# Fitting a nanobody to the helices and strands of an ArnR1-like protein

A surface that mixes greasy and polar side chains poses a chemical problem: a binder has to cover the hydrocarbon without stripping water from polar groups that it cannot partner. This site on the ArnR1-like winged helix-turn-helix domain-containing protein from Archaeoglobales is such a surface, with tyrosines and aliphatic residues lying among asparagines and arginines. The structures here are computed, so every effect on binding is a prediction and not a measurement.

Target sequence: MPRKKEGLFDYLDEANVWILKNLKNKKLIYTELMKNSLVSSGAFSTRINQLINLRLVKVEYDQEKRRPFYSLTDTGKRILELLEEIERVHRKVGLGEYRELKEMEKDLKDIM

Starting nanobody (VHH): EVQLVESGGGLVQAGGSLRLSCVASGINISDHPMAWYRQPPGNERDWVATIIGTYPLYADSVKGRFTVSRDNAKNTLYLQMNSLEPEDTATYYCWDENSEIWGQGTLVTVSS

Backbone model:
């Protein structure tokens, strides 16, 4: 049986991280953020609520534009930075191992 | 075609309560942020509240007195207004952020 979702990592899937990435260093209205998402409009609504409840995304009313805007909280900015570092570390290990295996495979094909 | 029809306005004494309804057609209100705005007599339309999924946002002037909610089965947005003040006198409008459509409004008059 699936366990109850209780922690941050239950909500940091590819689609939610993509939403955070789209808000890096900017603020967007709902429709702009939704159109850039990886999911349907109904799924996007659920996901943005998850990120707001986790305090990673905030919504503020812009008096000049007369509409709500979405942006990262300070916590959201920091978490996105850490997630990008995790990805960077993993790319270095994966790329090294993958290149090494490809070179070994190429060498074997050349002998045979 | 998107249509929003507000109702529930009327005359109420200060300190009283009133619940506004906004019945939507042509959209599913659960998929997008929905908002209430108000236009006091002789003034510009001001933001009151927004609901994003289940997450509400309020203007400072109504925080703690007004509650925005929705009933997805009825495709209806609500604004519960408590502890009403004469300054709350306005025409109240429903707004769908995705379609950018306004309702026709419902008048609320708060007498002292």
């Amino acid at each position: 049986m699936p366990r109850k979702k209780e922690g941050l990592f239950d909500y940091l899937d590819e689609a939610n991280v993509w939403i955070l990435k789209n808000l890096k260093n900017k603020k967007l209205i709902y429709t702009e953020l939704m159109k850039n998402s990886l999911v349907s409009s109904g799924a996007f609504s659920t996901r943005i609520n998850q990120l707001i409840n986790l305090r990673l995304v905030k919504v503020e009313y812009d008096q000049e534009k007369r509409r709500p805007f979405y942006s990262l909280t300070d916590t959201g900015k920091r978490i996105l930075e850490l997630l990008e570092e995790i990805e960077r570390v993993h790319r270095k290990v994966g790329l090294g191992e993958y290149r090494e295996l490809k070179e070994m495979e190429k060498d074997l094909k050349d002998i045979m | 075609e998107v249509q929003l029809v507000e109702s529930g306005g009327g005359l109420v004494q200060a300190g009283g309560s009133l619940r506004l309804s906004c019945v939507a057609s042509g959209i599913n209100i659960s998929d997008h942020p929905m908002a209430w705005y108000r236009q006091p007599p002789g003034n510009e339309r001001d933001w009151v509240a927004t609901i994003i999924g289940t997450y509400p946002l309020y203007a400072d002037s109504v925080k703690g007195r007004f509650t925005v909610s929705r009933d997805n089965a009825k495709n209806t947005l609500y604004l519960q207004m408590n502890s009403l003040e004469p300054e709350d006198t306005a025409t109240y409008y429903c707004w769908d952020e995705n379609s950018e459509i306004w309702g026709q409004g419902t008048l609320v008059t708060v007498s002292s």

Numbering runs sequentially along each chain, not by an antibody scheme. At the start, the binder's CDR2 lies against target I52, V59 and Y70, while CDR1 and CDR3 meet target Y30. Binder W47 rests on target Y61, and binder E44 and E100 form salt bridges with target R66 and R67, respectively. Each variant is made from the baseline, the best design so far, and compared with it.

## 1. I52L

Binder I52, in CDR2, sits against the target's own I52 and Y70. With leucine in its place, predicted binding is essentially unchanged. The leucine only grazes those residues, along with target Y30, S45, I48 and N49, so the exact branching seems to matter little. Isoleucine stays.

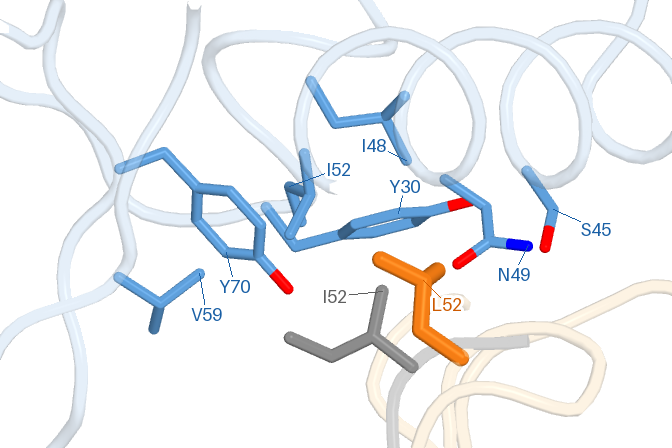
Binder I52L, with the old side chain gray, the new one orange, and target residues including Y30, I52 and Y70 blue. Each close-up shows one of several predicted models, with close polar atoms joined by dashes; the text follows the consensus of the predictions, so the two can differ.

## 2. T50F

The binder's T50, also in CDR2, makes only glancing contact with target P68. Phenylalanine here is predicted to be beneficial. Its ring lies against both V59 and P68 on the target's strands, probably filling hydrophobic space that threonine is too short to reach. T50F enters the baseline.

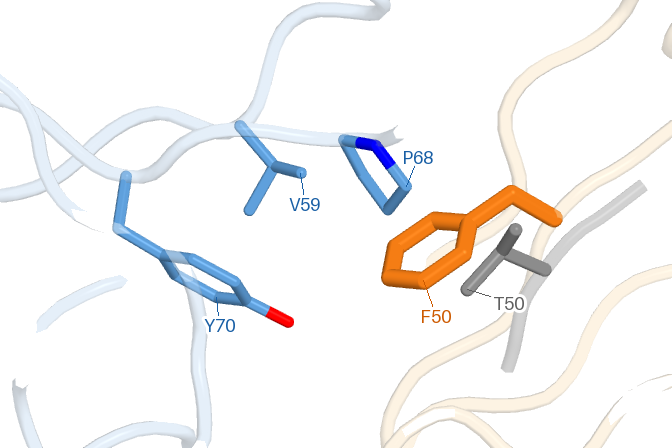
Binder T50F beside target V59, P68 and Y70.

## 3. Y55V

Valine replaces Y55, a binder CDR2 residue that leans on target I52. The substitution is predicted to be neutral and is not kept. Valine reaches the same isoleucine, which suggests that this contact does not require a whole aromatic ring.

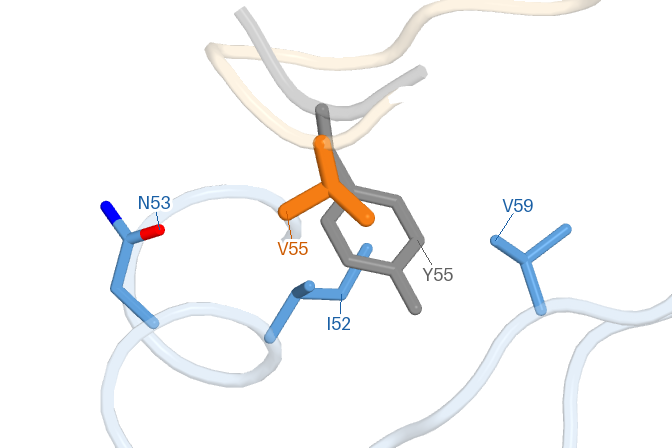
Binder Y55V with target I52, N53 and V59.

## 4. L57I

In CDR2, binder L57 rests on target V59. Exchanging it for isoleucine leaves predicted binding about where it was. The isomer keeps that contact and also touches target E60, apparently to no net advantage, and the baseline retains leucine.

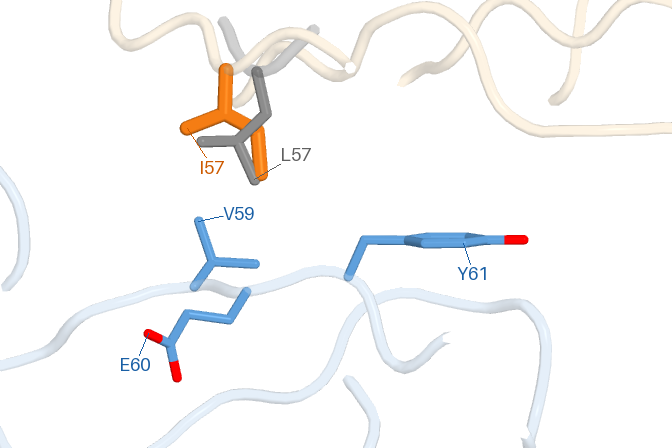
Binder L57I next to target V59, E60 and Y61.

## 5. I52F

This variant puts phenylalanine at binder position 52, where isoleucine contacts target I52 and Y70. Predicted binding hardly moves. The ring spreads over Y30, S45, I48, N49 and I52 on the target's helices but gives up Y70. The gains and losses may cancel, and the substitution is not carried forward.

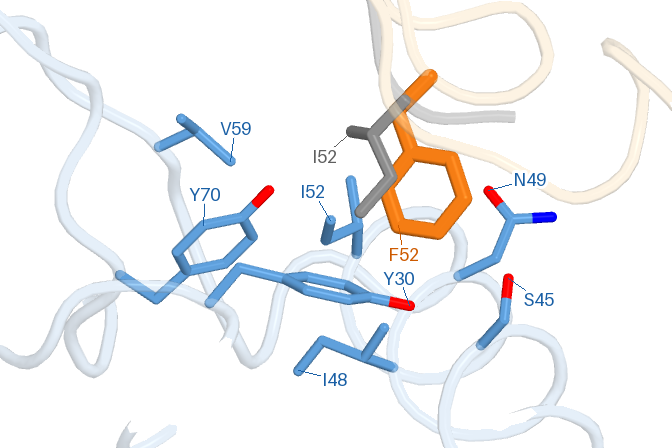
Binder I52F among target Y30, S45, I48, N49, I52 and Y70.

## 6. E97L

Binder E97, in CDR3, hydrogen-bonds to the backbone of target Y30 and lies against Y30 and P68. With leucine there, predicted binding is much weaker. The modeled complex is too uncertain for new contacts to be read. A plausible cause is that leucine offers hydrocarbon but cannot replace the carboxylate's hydrogen bond.

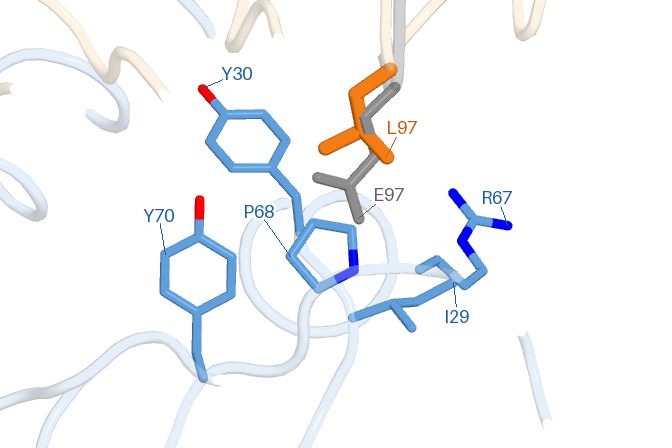
Binder E97L with target Y30, R67, P68 and Y70.

## 7. I52W

Tryptophan now replaces binder I52 at its contact with target I52 and Y70. The variant is expected to be a far weaker binder. The indole meets target I48, N49 and I52 and leaves Y70. Since phenylalanine also leaves Y70 without penalty, the likelier trouble is the greater bulk or different shape of the indole.

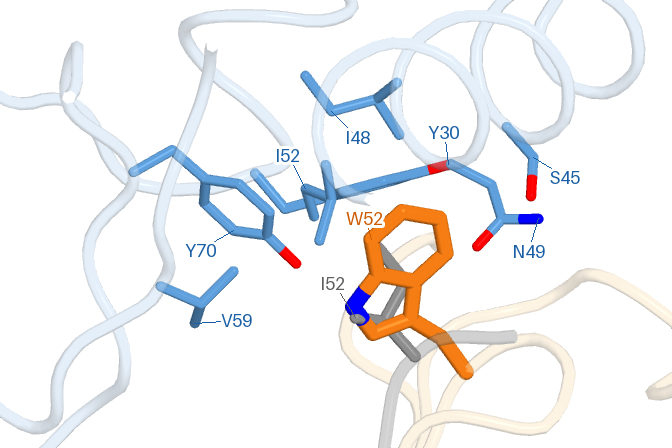
Binder I52W near target I48, N49, I52 and Y70.

## 8. P33F

The binder's CDR1 proline P33 sits against target Y30. Changing it to phenylalanine is predicted to be strongly deleterious. No reliable placement of the binder emerges, so any explanation is tentative: the larger ring may not fit, or the loop may depend on proline's restricted backbone.

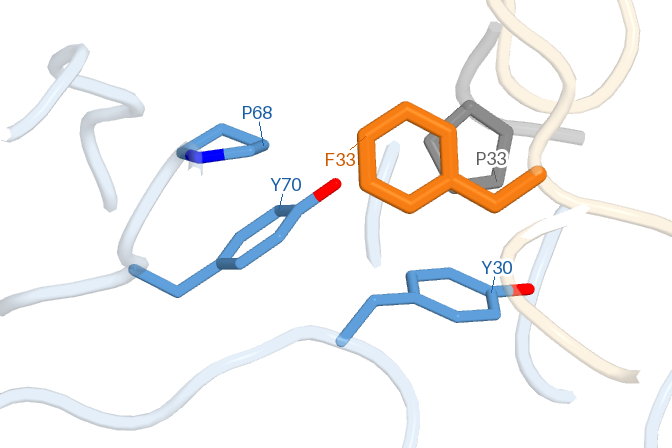
Binder P33F with target Y30, P68 and Y70.

## 9. E97F

Phenylalanine takes the place of binder E97, which touches target Y30 and P68 and hydrogen-bonds to the Y30 backbone. Predicted binding is sharply reduced, and the model settles on no trustworthy arrangement. As with leucine, nonpolar surface appears to be a poor exchange for the carboxylate.

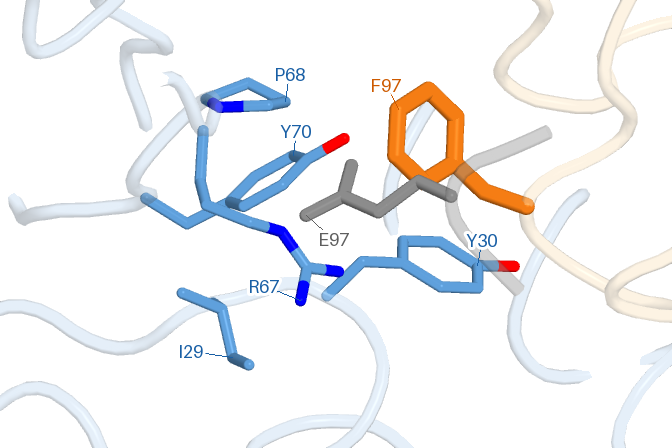
Binder E97F alongside target Y30, R67, P68 and Y70.

## 10. L57Y

Binder L57, the CDR2 neighbor of target V59, becomes tyrosine. This variant is far inferior by the score. Tyrosine still contacts V59, but binder I52 shifts from target I52 to I48, and binder E97 comes away from target P68. Given that isoleucine is tolerated here, the larger ring may be pushing the surrounding interface out of register.

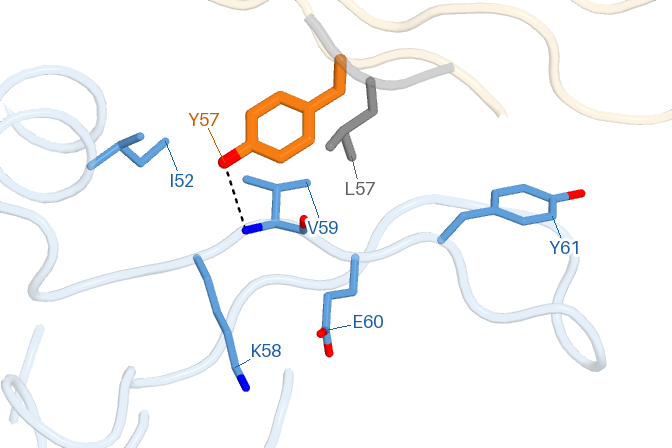
Binder L57Y with target I52, K58, V59, E60 and Y61.

## 11. Y55N

Asparagine replaces binder Y55, whose ring rests on target I52. Predicted binding is stronger. The asparagine maintains that contact and adds a hydrogen bond to target N53, while in CDR3 binder N98 gains one to target Y30. Valine brings no benefit at this position, so the polar amide is a likelier explanation than smaller size alone. The baseline becomes T50F+Y55N.

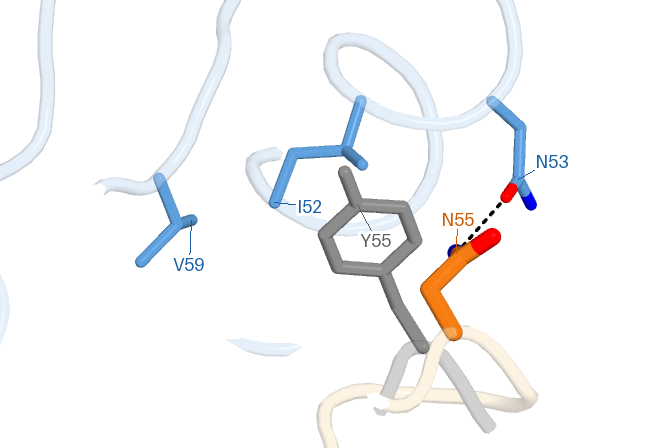
Binder Y55N beside target I52, N53 and V59.

## 12. E97W

In this baseline, binder E97 lies against target Y30, forms a salt bridge with R67 and hydrogen-bonds to Y70. Substituting tryptophan greatly reduces predicted binding. The binder's position is too doubtful to interpret, but a bulky, uncharged indole cannot preserve the salt bridge and may also crowd the site.

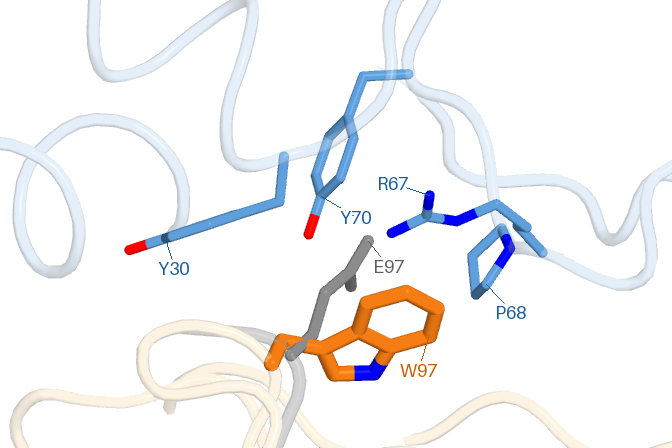
Binder E97W with target Y30, R67, P68 and Y70.

## 13. E97L

Leucine is tried at binder position 97 on the T50F+Y55N background, where glutamate engages target Y30, R67 and Y70. The result is expected to be a much weaker binder.

This time the contacts can be read, and leucine packs only against target P68. Binder W95 loses P68 and binder N98 loses its hydrogen bond to target Y30. New contacts from the binder's D31 backbone to target S45 and from N98 to target M34 evidently do not compensate. The glutamate's polar interactions probably help hold CDR3 in place.

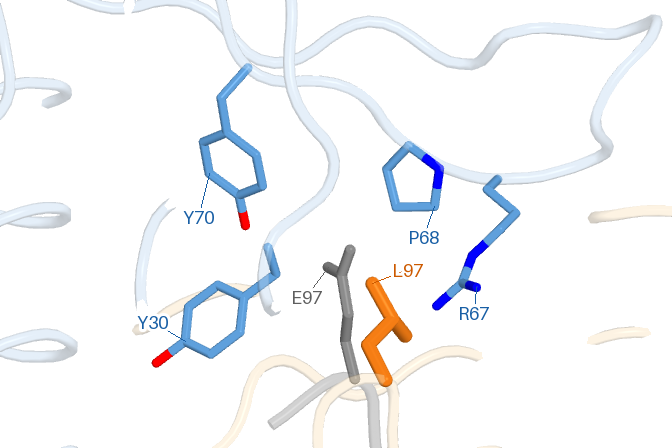
Binder E97L amid target Y30, R67, P68 and Y70.

## 14. D31S

Binder D31, in CDR1, touches target S45 and makes a backbone hydrogen bond to target N49. Serine is predicted to be neutral. It only brushes those residues, and the hydrogen bond from binder N98 to target Y30 disappears, suggesting that these interactions contribute little on balance. Aspartate remains.

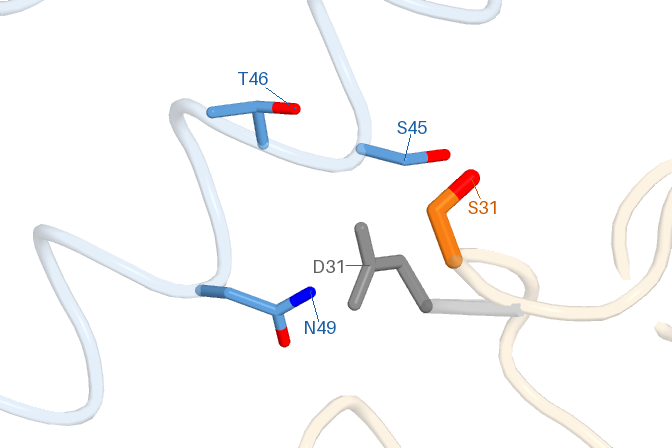
Binder D31S near target S45, T46 and N49.

## 15. W95Y

The binder's CDR3 tryptophan W95 covers target R67 and P68. With tyrosine, predicted binding is about the same. The smaller ring just skims R67, binder Y37 loses its hydrogen bond to the target R66 backbone, and binder E97 loses its packing against target Y30 and its hydrogen bond to Y70. The contacts do not explain why these losses cost so little. The baseline keeps tryptophan.

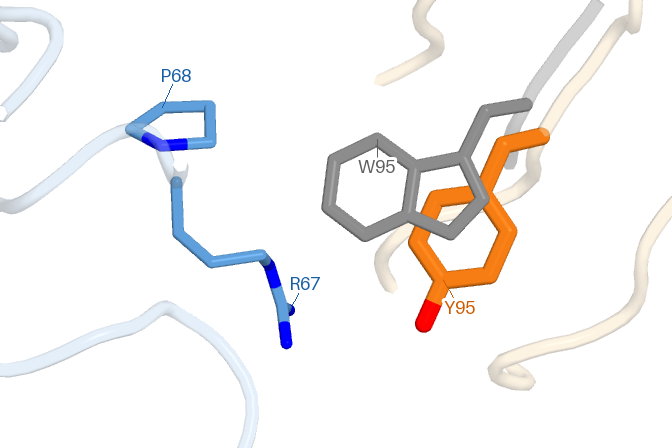
Binder W95Y next to target R67 and P68.

## 16. N98I

Binder N98, in CDR3, hydrogen-bonds to target Y30 and S45 and also lies against Y30. When it becomes isoleucine, predicted binding is improved. Isoleucine keeps the Y30 packing without the hydrogen bonds. Binder I52 now reaches Y30 too, and binder D31 gains a backbone hydrogen bond to target S45, while binder E100 leaves target T31.

Hydrophobic cover for the tyrosine may be worth more than hydrogen bonds that water can also supply, although the neighboring adjustments could contribute. N98I is kept.

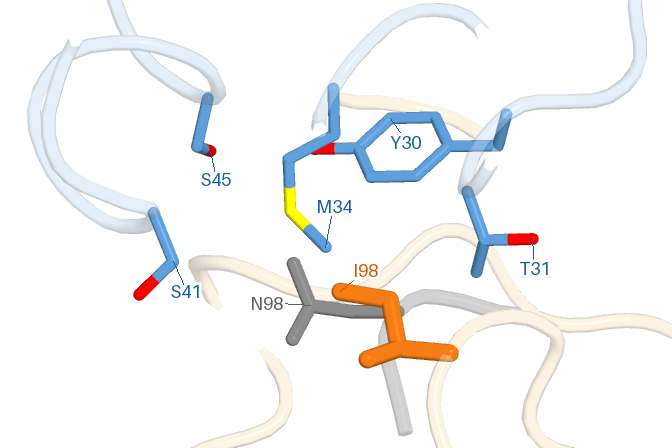
Binder N98I with target Y30, T31, M34, S41 and S45.

## The resulting design

The best design overall is T50F+Y55N+N98I. Its predicted binding is much stronger than that of the starting nanobody, though confidence in the modeled interface is only moderate.

Final sequence: EVQLVESGGGLVQAGGSLRLSCVASGINISDHPMAWYRQPPGNERDWVAFIIGTNPLYADSVKGRFTVSRDNAKNTLYLQMNSLEPEDTATYYCWDEISEIWGQGTLVTVSS

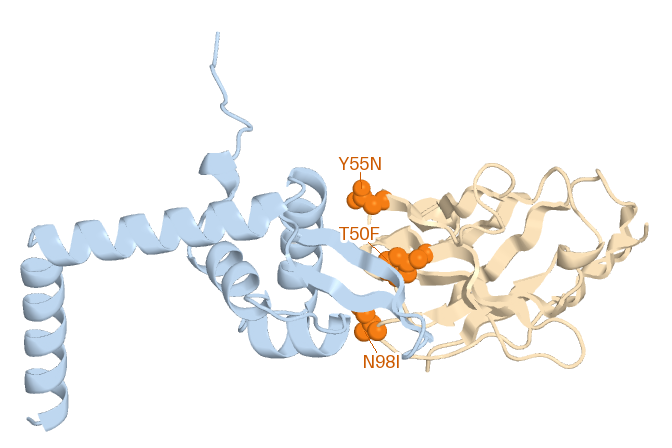
The whole final complex, with the target pale blue, the binder pale orange, and the side chains of T50F+Y55N+N98I as orange spheres.

## What this target wants from a binder

The predictions favor close-fitting hydrophobic contacts around a few well-placed polar groups. On the target's strands, V59 and P68 suit an aromatic ring at binder position 50. Target Y30 is best covered by compact nonpolar side chains, here binder P33, I52 and I98. At binder position 55, asparagine is favored, probably because it can touch target I52 while hydrogen-bonding to N53.

The clearest polar preference is for glutamate at binder position 97, where it meets target R67, Y70 and the Y30 backbone. The modeled interface also uses binder Y37 and W47 against target Y61, and binder E44 and E100 opposite target R66 and R67, although no substitution tests these positions.

The predictions argue against replacing binder E97 with a hydrophobic residue, and against excess bulk in the form of phenylalanine at 33, tryptophan at 52 or tyrosine at 57. They tolerate leucine or phenylalanine at 52, isoleucine at 57, serine at 31 and tyrosine at 95, without rewarding them. Touching more of the target is not enough in itself: predicted binding improves where a side chain's size and polarity appear to match the patch it faces.